User: The target is a Burkholderiaceae transcriptional regulator: MNRTIRYKGYEVAPAAARLPNGLFAANLTIEKASGGPSSHAVSFDAIDFFFEEEHALAYASRWGRLWVDTHA
The starting antibody Fv, numbered sequentially along each chain: VH: EVQLVQSGAEVKKPGESLKISCKGSGYNFTRRRLGWVRQMPGKGLEWMGDIQPRMSLIYYSEKFKVQVTISADKSISTAYLQWSSLKASDTAMYYCARPGDRSPFALAYWGQGTLVTVSS VL: DIVMTQTPLSLSVTPGQPASISCRSSQSLLLIDGITHLHWYLQKPGQSPQLLIYEASNRFEGVPDRFSGSGSGTDFTLKISRVEAEDVGVYYCMQDVDDEPTFGQGTKVEIK

Predicted starting complex, target first:
Amino acid sequence: MNRTIRYKGYEVAPAAARLPNGLFAANLTIEKASGGPSSHAVSFDAIDFFFEEEHALAYASRWGRLWVDTHA
Amino acid sequence: EVQLVQSGAEVKKPGESLKISCKGSGYNFTRRRLGWVRQMPGKGLEWMGDIQPRMSLIYYSEKFKVQVTISADKSISTAYLQWSSLKASDTAMYYCARPGDRSPFALAYWGQGTLVTVSS
Amino acid sequence: DIVMTQTPLSLSVTPGQPASISCRSSQSLLLIDGITHLHWYLQKPGQSPQLLIYEASNRFEGVPDRFSGSGSGTDFTLKISRVEAEDVGVYYCMQDVDDEPTFGQGTKVEIK
């Protein structure tokens, strides 16, 4: 499930992947919104696992904003 | 059982350096942020900053970002709070805390606190 | 910065009677993620803080059901349906809407 947001010139795309054990994996893609030919995305899979889908999405979104704040 | 065990009380003089620690056990240390909270004598709680140890993502409260250094050593499941030059105004109780598994945005587990006294 | 204001700052309660603590934020704590980022803690005398309520209304594991949280937007309330001696201490609300959580000033609850 995707809830992409724009944050300080980046597209922050959190996702939650439901696992067979019923947990949700927090996933994230971050891409500079300029979209030029040399732009590339950074992806993070299974940052952590949550009992609720909304927690996985919220965690990945927050983590993505923090990543942008510390790497941009 | 999740436990956060902090280093012992410290008595220091102004200008000295200090590094206090918080060791996490009973969980995967690298999968949770670990934060620091200050409580000055007789005062309330102040969030200082946190670290996500897996990626060394550190966030400081604006108030504290030039006053302290937050770090972690993943190999021993330990986070640190560090001053290069203590001031008397750094006298306080310092707690480490981490989020809960079903409450990932609230500080569910707290260390016992480290009392730091800085006096000339 | 989001300012968290608690009222009252001090509360004396007869044992067995209800207590109510208010927390107001300078801006909404409901994010686009659908989560209300407001939490309540109790610090008993000489102890570390302990989580009571997360996300406005959810009791943390092991917290007695006499504690309840309510509210939305900017106004939140913690209620204790029947105050017991073990409930004395300082209660804090906390927001974590952005990357810089802030606490209310605290409400001291004591038995009279």
């Amino acid at each position: 499930m995707n809830r992409t947001i724009r944050y300080k010139g980046y597209e922050v795309a959190p996702a939650a992947a439901r696992l067979p054990n019923g947990l949700f994996a927090a996933n994230l893609t971050i891409e500079k919104a300029s979209g030029g030919p040399s732009s590339h995305a950074v992806s993070f899979d299974a940052i952590d696992f949550f009992f609720e889908e909304e927690h996985a999405l919220a965690y990945a979104s927050r983590w993505g904003r923090l990543w942008v704040d510390t790497h941009a | 059982e999740v436990q956060l065990v902090q280093s012992g009380a410290e008595v220091k003089k102004p200008g000295e350096s200090l590094k206090i620690s918080c060791k996490g056990s009973g969980y995967n240390f690298t999968r949770r942020r670990l934060g620091w909270v200050r409580q000055m004598p007789g005062k309330g709680l102040e969030w200082m900053g946190d670290i996500q140890p897996r990626m060394s993502l550190i966030y400081y409260s604006e108030k504290f970002k030039v006053q302290v250094t937050i770090s972690a050593d993943k190999s021993i499941s330990t986070a640190y709070l560090q001053w290069s030059s203590l001031k008397a105004s750094d006298t306080a109780m310092y707690y480490c805390a981490r989020p809960g598994d079903r409450s990932p945005f609230a500080l569910a587990y707290w260390g016992q606190g480290t009392l730091v006294t800085v006096s000339s | 910065d989001i300012v968290m204001t608690q009222t009252p700052l001090s509360l004396s309660v007869t044992p067995g009677q209800p207590a109510s603590i208010s927390c107001r934020s300078s801006q909404s704590l409901l994010l686009i993620d659908g989560i209300t980022h407001l939490h309540w803690y109790l610090q008993k005398p000489g102890q570390s803080p302990q989580l009571l309520i997360y996300e406005a209304s959810n009791r943390f594991e092991g917290v007695p059901d006499r504690f309840s949280g309510s509210g939305s937007g900017t106004d939140f309330t913690l209620k204790i349906s029947r105050v017991e001696a073990e409930d004395v201490g300082v209660y804090y609300c906390m927001q974590d809407v952005d990357d810089e959580p802030t606490f209310g000033q605290g409400t001291k609850v004591e038995i009279k």

Model: Structures and outcomes here are predictions, with no affinity measurements behind them.

User: What does light-chain p.Asp33Tyr do?

Model: Asp33, in CDR-L1, rests against target Ala58. With tyrosine, predicted binding is stronger, and this variant becomes the incumbent. The ring touches target Arg3, Leu57, Ala58 and Ser61, while light-chain Ile35 gains contact with target Glu54 and His55. Broader coverage of this helix probably explains the gain.

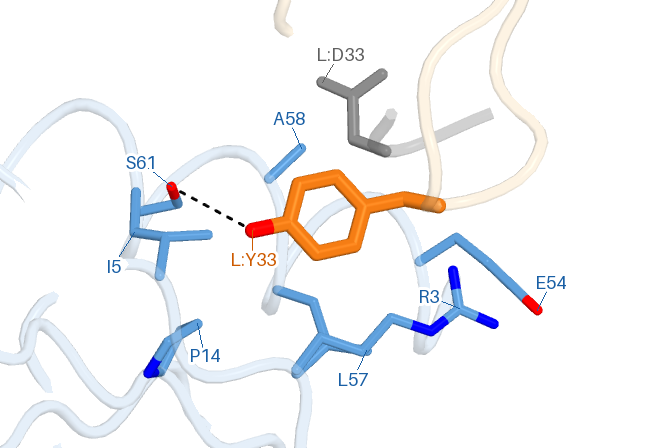
Light-chain p.Asp33Tyr, old side chain gray and new orange, with target residues including Arg3, Leu57, Ala58 and Ser61 in blue. These views use one predicted model apiece and draw its polar contacts as dashes; the text counts only contacts that most of the models share.

User: And light-chain p.Glu55Thr?

Model: Glu55, in CDR-L2, touches and hydrogen-bonds to target His55. Computed binding goes down. Threonine makes no lasting contact, probably being too short to reach the histidine.

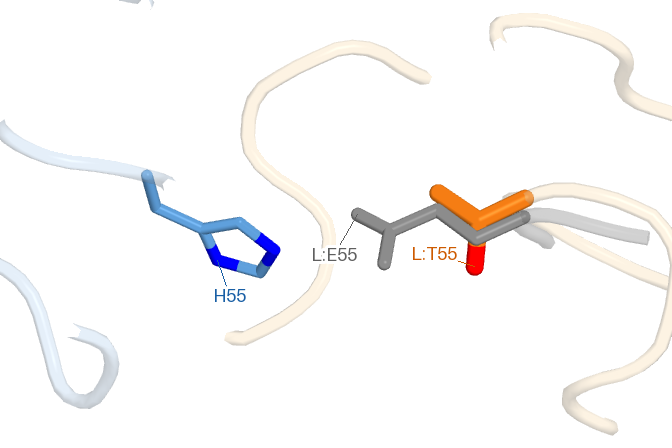
Light-chain p.Glu55Thr with target His55.

User: How does heavy-chain p.Phe105Tyr fare?

Model: Phe105, in CDR-H3, lies against target His55, Ala58, Tyr59 and Arg62. The variant is expected to be a weaker binder. Tyrosine keeps those contacts and adds hydrogen bonds to the target backbone at His55 and Tyr59, which may not repay the cost of stripping water from its hydroxyl.

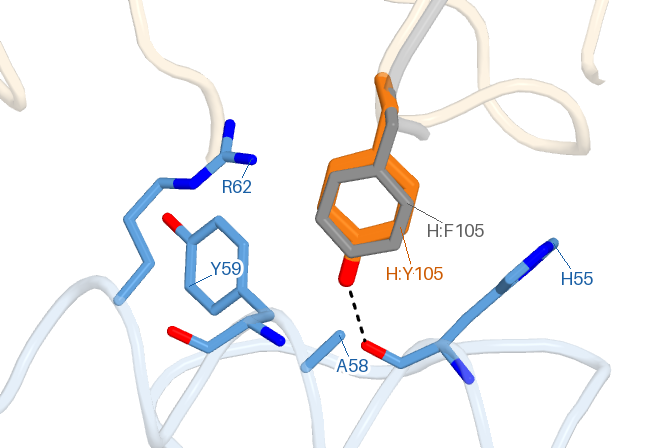
Heavy-chain p.Phe105Tyr with target His55, Ala58, Tyr59 and Arg62.

User: What about heavy-chain p.Arg102Val?

Model: Arg102, also in CDR-H3, leans on target Phe51. Predicted binding is weaker. Valine's backbone hydrogen-bonds to target His55, but the Phe51 contact disappears, as does the salt bridge from light-chain Asp96 to target Arg62. Covering Phe51 seems to require a larger side chain.

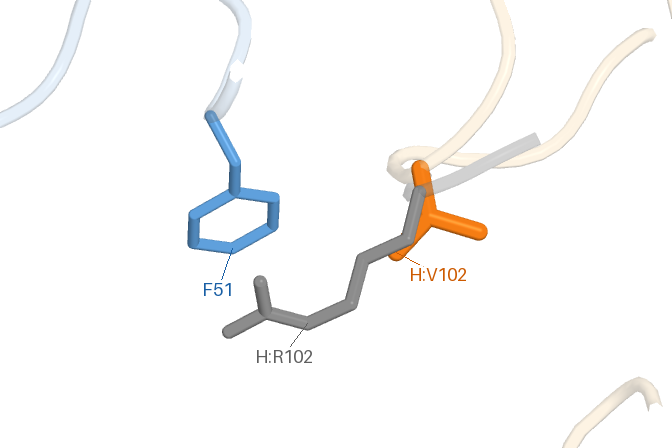
Heavy-chain p.Arg102Val with target Phe51.

User: What happens with heavy-chain p.Phe105Val?

Model: This removes the ring lying along the target helix from His55 to Arg62. Computed binding is about the same, so the incumbent stays. Valine has no steady contact, and other contacts shift: heavy-chain Asp50 gains a salt bridge to target Arg62, while heavy-chain Met55 leaves target Trp63. Gains elsewhere may offset the losses.

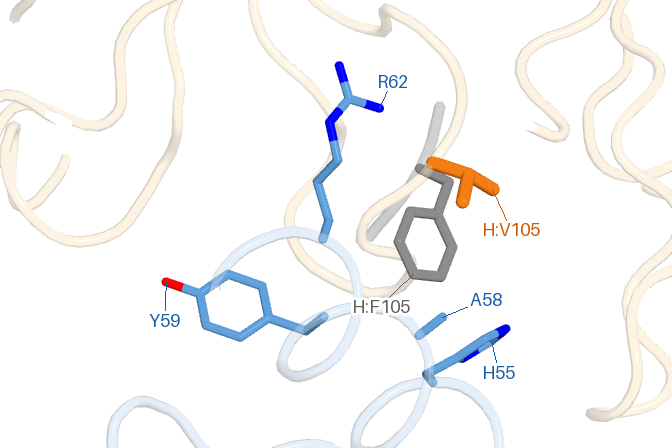
Heavy-chain p.Phe105Val with target His55, Ala58, Tyr59 and Arg62.

User: And the trial of light-chain p.Asp99Val?

Model: Asp99, in CDR-L3, forms a salt bridge with target Arg65. Predicted binding hardly changes, and aspartate stays. Valine still touches Arg65, suggesting that the charge pair adds little net benefit.

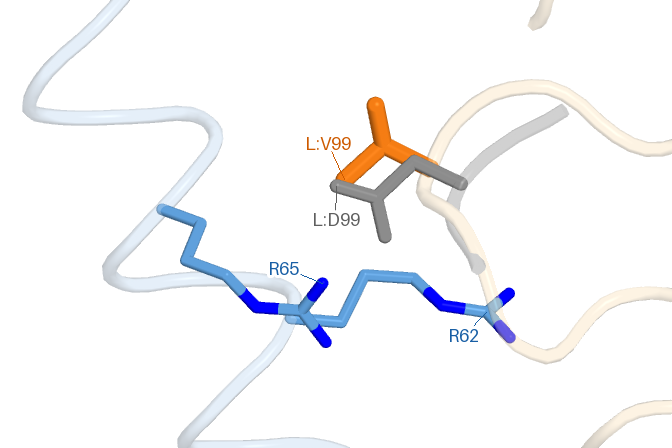
Light-chain p.Asp99Val with target Arg62 and Arg65.

User: What does light-chain p.Ile32Val do?

Model: Ile32, in CDR-L1, touches target Arg3 and hydrogen-bonds to it through the backbone. Computed binding holds level, leaving the incumbent in place. Valine loses both interactions, while light-chain Tyr33 picks up target Glu54. The link to Arg3 appears dispensable.

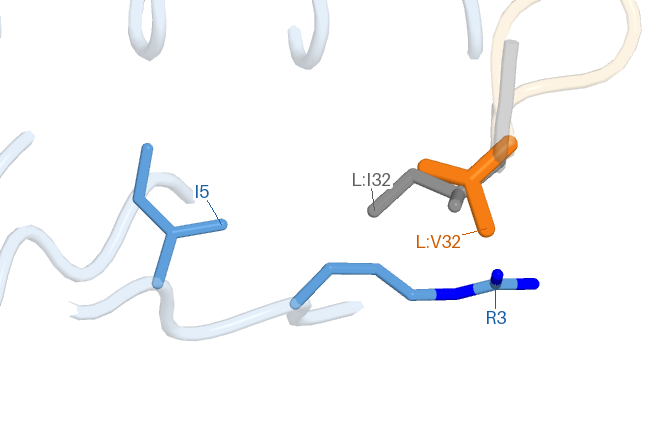
Light-chain p.Ile32Val with target Arg3 and Ile5.

User: How about light-chain p.Ile35Tyr?

Model: Ile35, in the same loop, sits against target Glu54 and His55. Predicted binding is much weaker. Tyrosine retains only His55, heavy-chain Phe105 loses that histidine, and light-chain Asp96 loses its salt bridge to target Arg62. The ring may be too bulky, unsettling both chains.

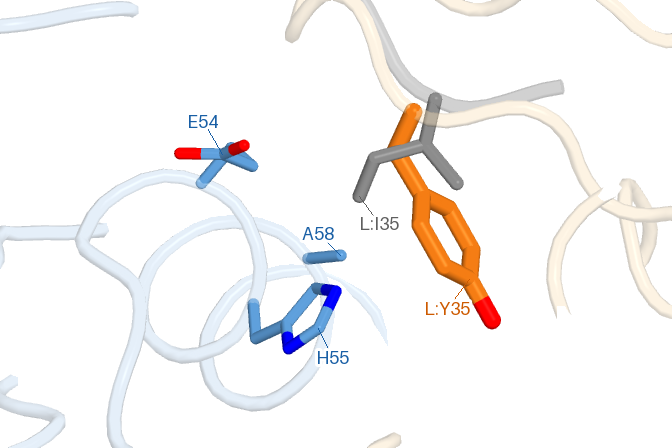
Light-chain p.Ile35Tyr with target Glu54, His55 and Ala58.

User: And light-chain p.Tyr33Asn?

Model: The incumbent's tyrosine spans target Arg3, Leu57, Ala58 and Ser61. This mutation sends computed binding down. Asparagine only grazes target Arg3, Glu54 and Ala58, apparently lacking the reach to cover the patch.

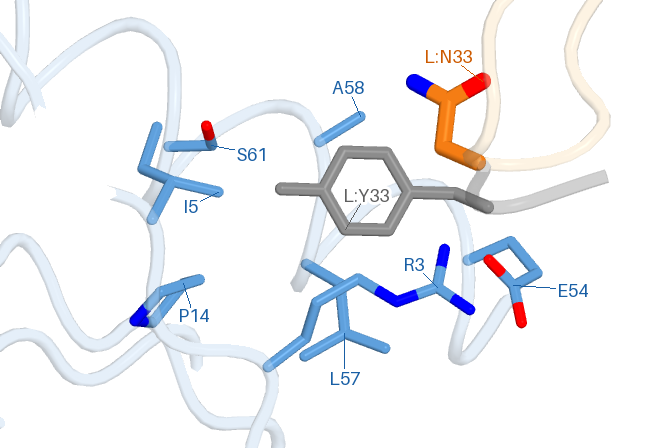
Light-chain p.Tyr33Asn with target residues including Arg3, Glu54 and Ala58.

User: What about light-chain p.Tyr33Val?

Model: The same ring, stretching between target Arg3 and the helix, is replaced. The result is expected to be a weaker binder. Valine merely brushes target Arg3 and Glu54, and light-chain Ile32 loses its backbone hydrogen bond to Arg3. Hydrophobicity without length seems insufficient.

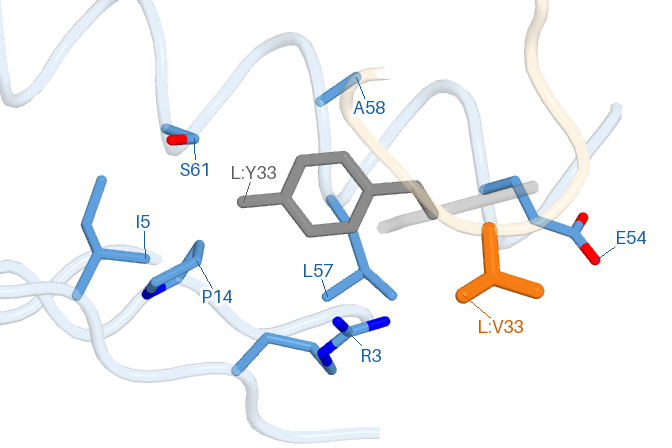
Light-chain p.Tyr33Val with target residues including Arg3, Glu54 and Leu57.

User: How does heavy-chain p.Arg33Phe fare?

Model: This CDR-H1 arginine sits near target Arg62, another positive charge. Computed binding goes up, making this variant the incumbent. Phenylalanine nestles against target Tyr59, Arg62 and Leu66, and heavy-chain Asp50 gains a salt bridge to Arg62. Relieved repulsion and added nonpolar packing probably outweigh contacts lost with target Ile47 and Arg3.

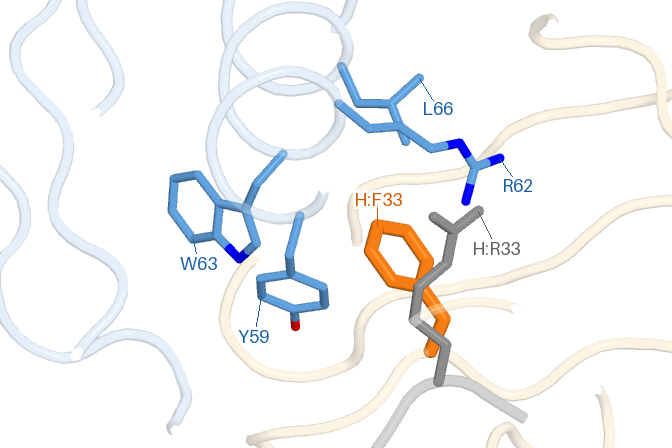
Heavy-chain p.Arg33Phe with target Tyr59, Arg62, Trp63 and Leu66.

User: What happens with light-chain p.Glu55Ile?

Model: Glu55 still hydrogen-bonds to target His55 in the incumbent. With isoleucine, predicted binding is weaker. It touches the histidine but cannot supply that bond. Together with the threonine trial, this suggests a need for a polar partner long enough to reach His55.

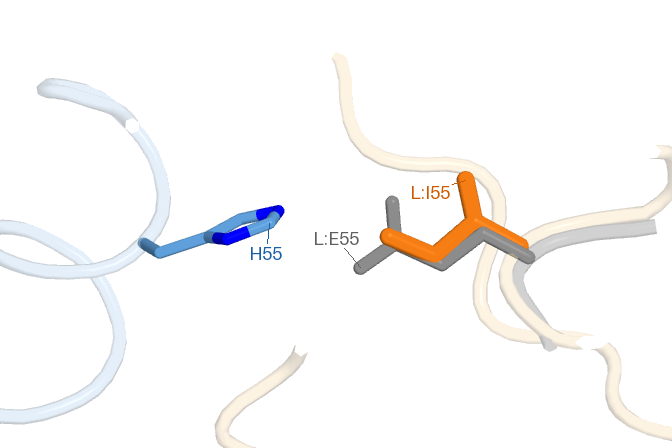
Light-chain p.Glu55Ile with target His55.

User: And light-chain p.Tyr33Arg?

Model: In this incumbent, the tyrosine's steady contact is target Leu57. Computed binding is essentially unchanged, so tyrosine stays. Arginine forms a salt bridge with target Glu54 but approaches the positive target Arg3, and light-chain Ile35 loses target His55. These effects may cancel, letting another long side chain substitute.

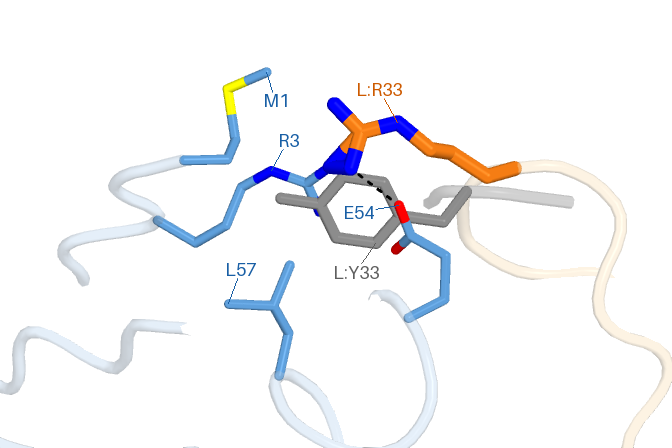
Light-chain p.Tyr33Arg with target Met1, Arg3, Glu54 and Leu57.

User: What does light-chain p.Leu31Asp do?

Model: Leu31, in CDR-L1, has no lasting target contact. The variant is expected to be a stronger binder and becomes the incumbent. Aspartate only skims target Ala58. Elsewhere, heavy-chain Arg32 gains a backbone hydrogen bond to target Asp48, heavy-chain Phe33 reaches target Trp63, and heavy-chain Arg31 loses its bond to target Tyr59. The local contacts do not explain the gain, which may be indirect.

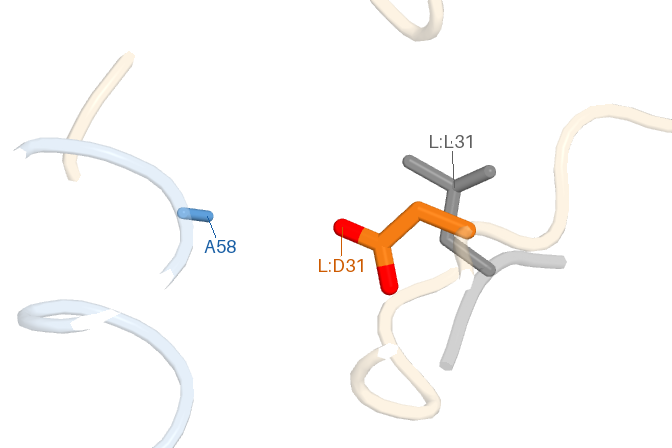
Light-chain p.Leu31Asp with target Ala58.

User: How about heavy-chain p.Arg102Tyr?

Model: Arg102 still rests on target Phe51. Predicted binding stays about level, and arginine is retained. Tyrosine also covers Phe51, suggesting, alongside the valine trial, that size matters more than charge here.

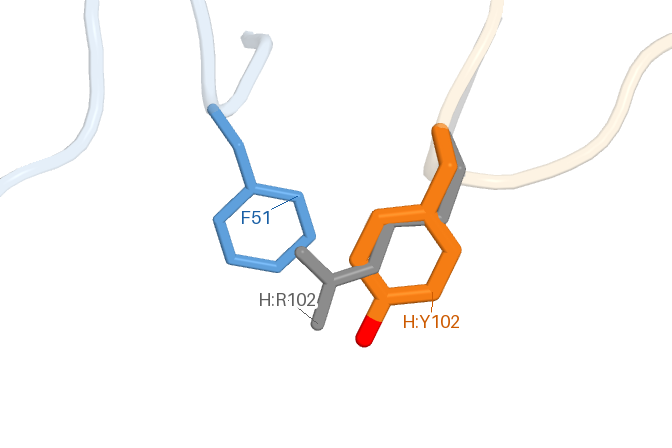
Heavy-chain p.Arg102Tyr with target Phe51.

User: Which design is best overall?

Model: The one carrying heavy-chain p.Arg33Phe with light-chain p.Leu31Asp and p.Asp33Tyr, whose predicted binding is far stronger than the starting design's: VH: EVQLVQSGAEVKKPGESLKISCKGSGYNFTRRFLGWVRQMPGKGLEWMGDIQPRMSLIYYSEKFKVQVTISADKSISTAYLQWSSLKASDTAMYYCARPGDRSPFALAYWGQGTLVTVSS VL: DIVMTQTPLSLSVTPGQPASISCRSSQSLLDIYGITHLHWYLQKPGQSPQLLIYEASNRFEGVPDRFSGSGSGTDFTLKISRVEAEDVGVYYCMQDVDDEPTFGQGTKVEIK

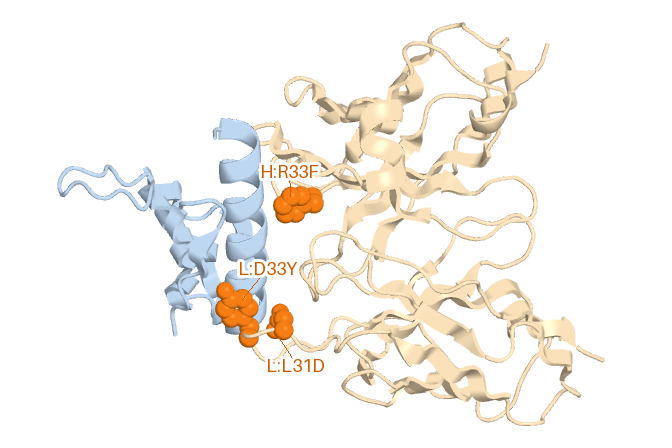
The final complex, target pale blue and binder pale orange, with side chains differing from the start as orange spheres.

User: What does this target want from a binder?

Model: The predictions favor nonpolar coverage of target Tyr59, Trp63, Leu66 and Trp67, supplied by heavy-chain Phe33, Met55 and Leu57, with opposite charges pairing heavy-chain Arg32 with target Asp48 and heavy-chain Asp50 with target Arg62. Of those binder positions, only 33 is varied here.

They also favor a large side chain at heavy-chain 102 and, among light-chain positions, aspartate at 31, a long residue such as tyrosine at 33, isoleucine at 35 and hydrogen-bonding glutamate at 55. They disfavor a positive charge facing target Arg62, short residues at light-chain 33 or heavy-chain 102, and tyrosine at heavy-chain 105 or, especially, light-chain 35.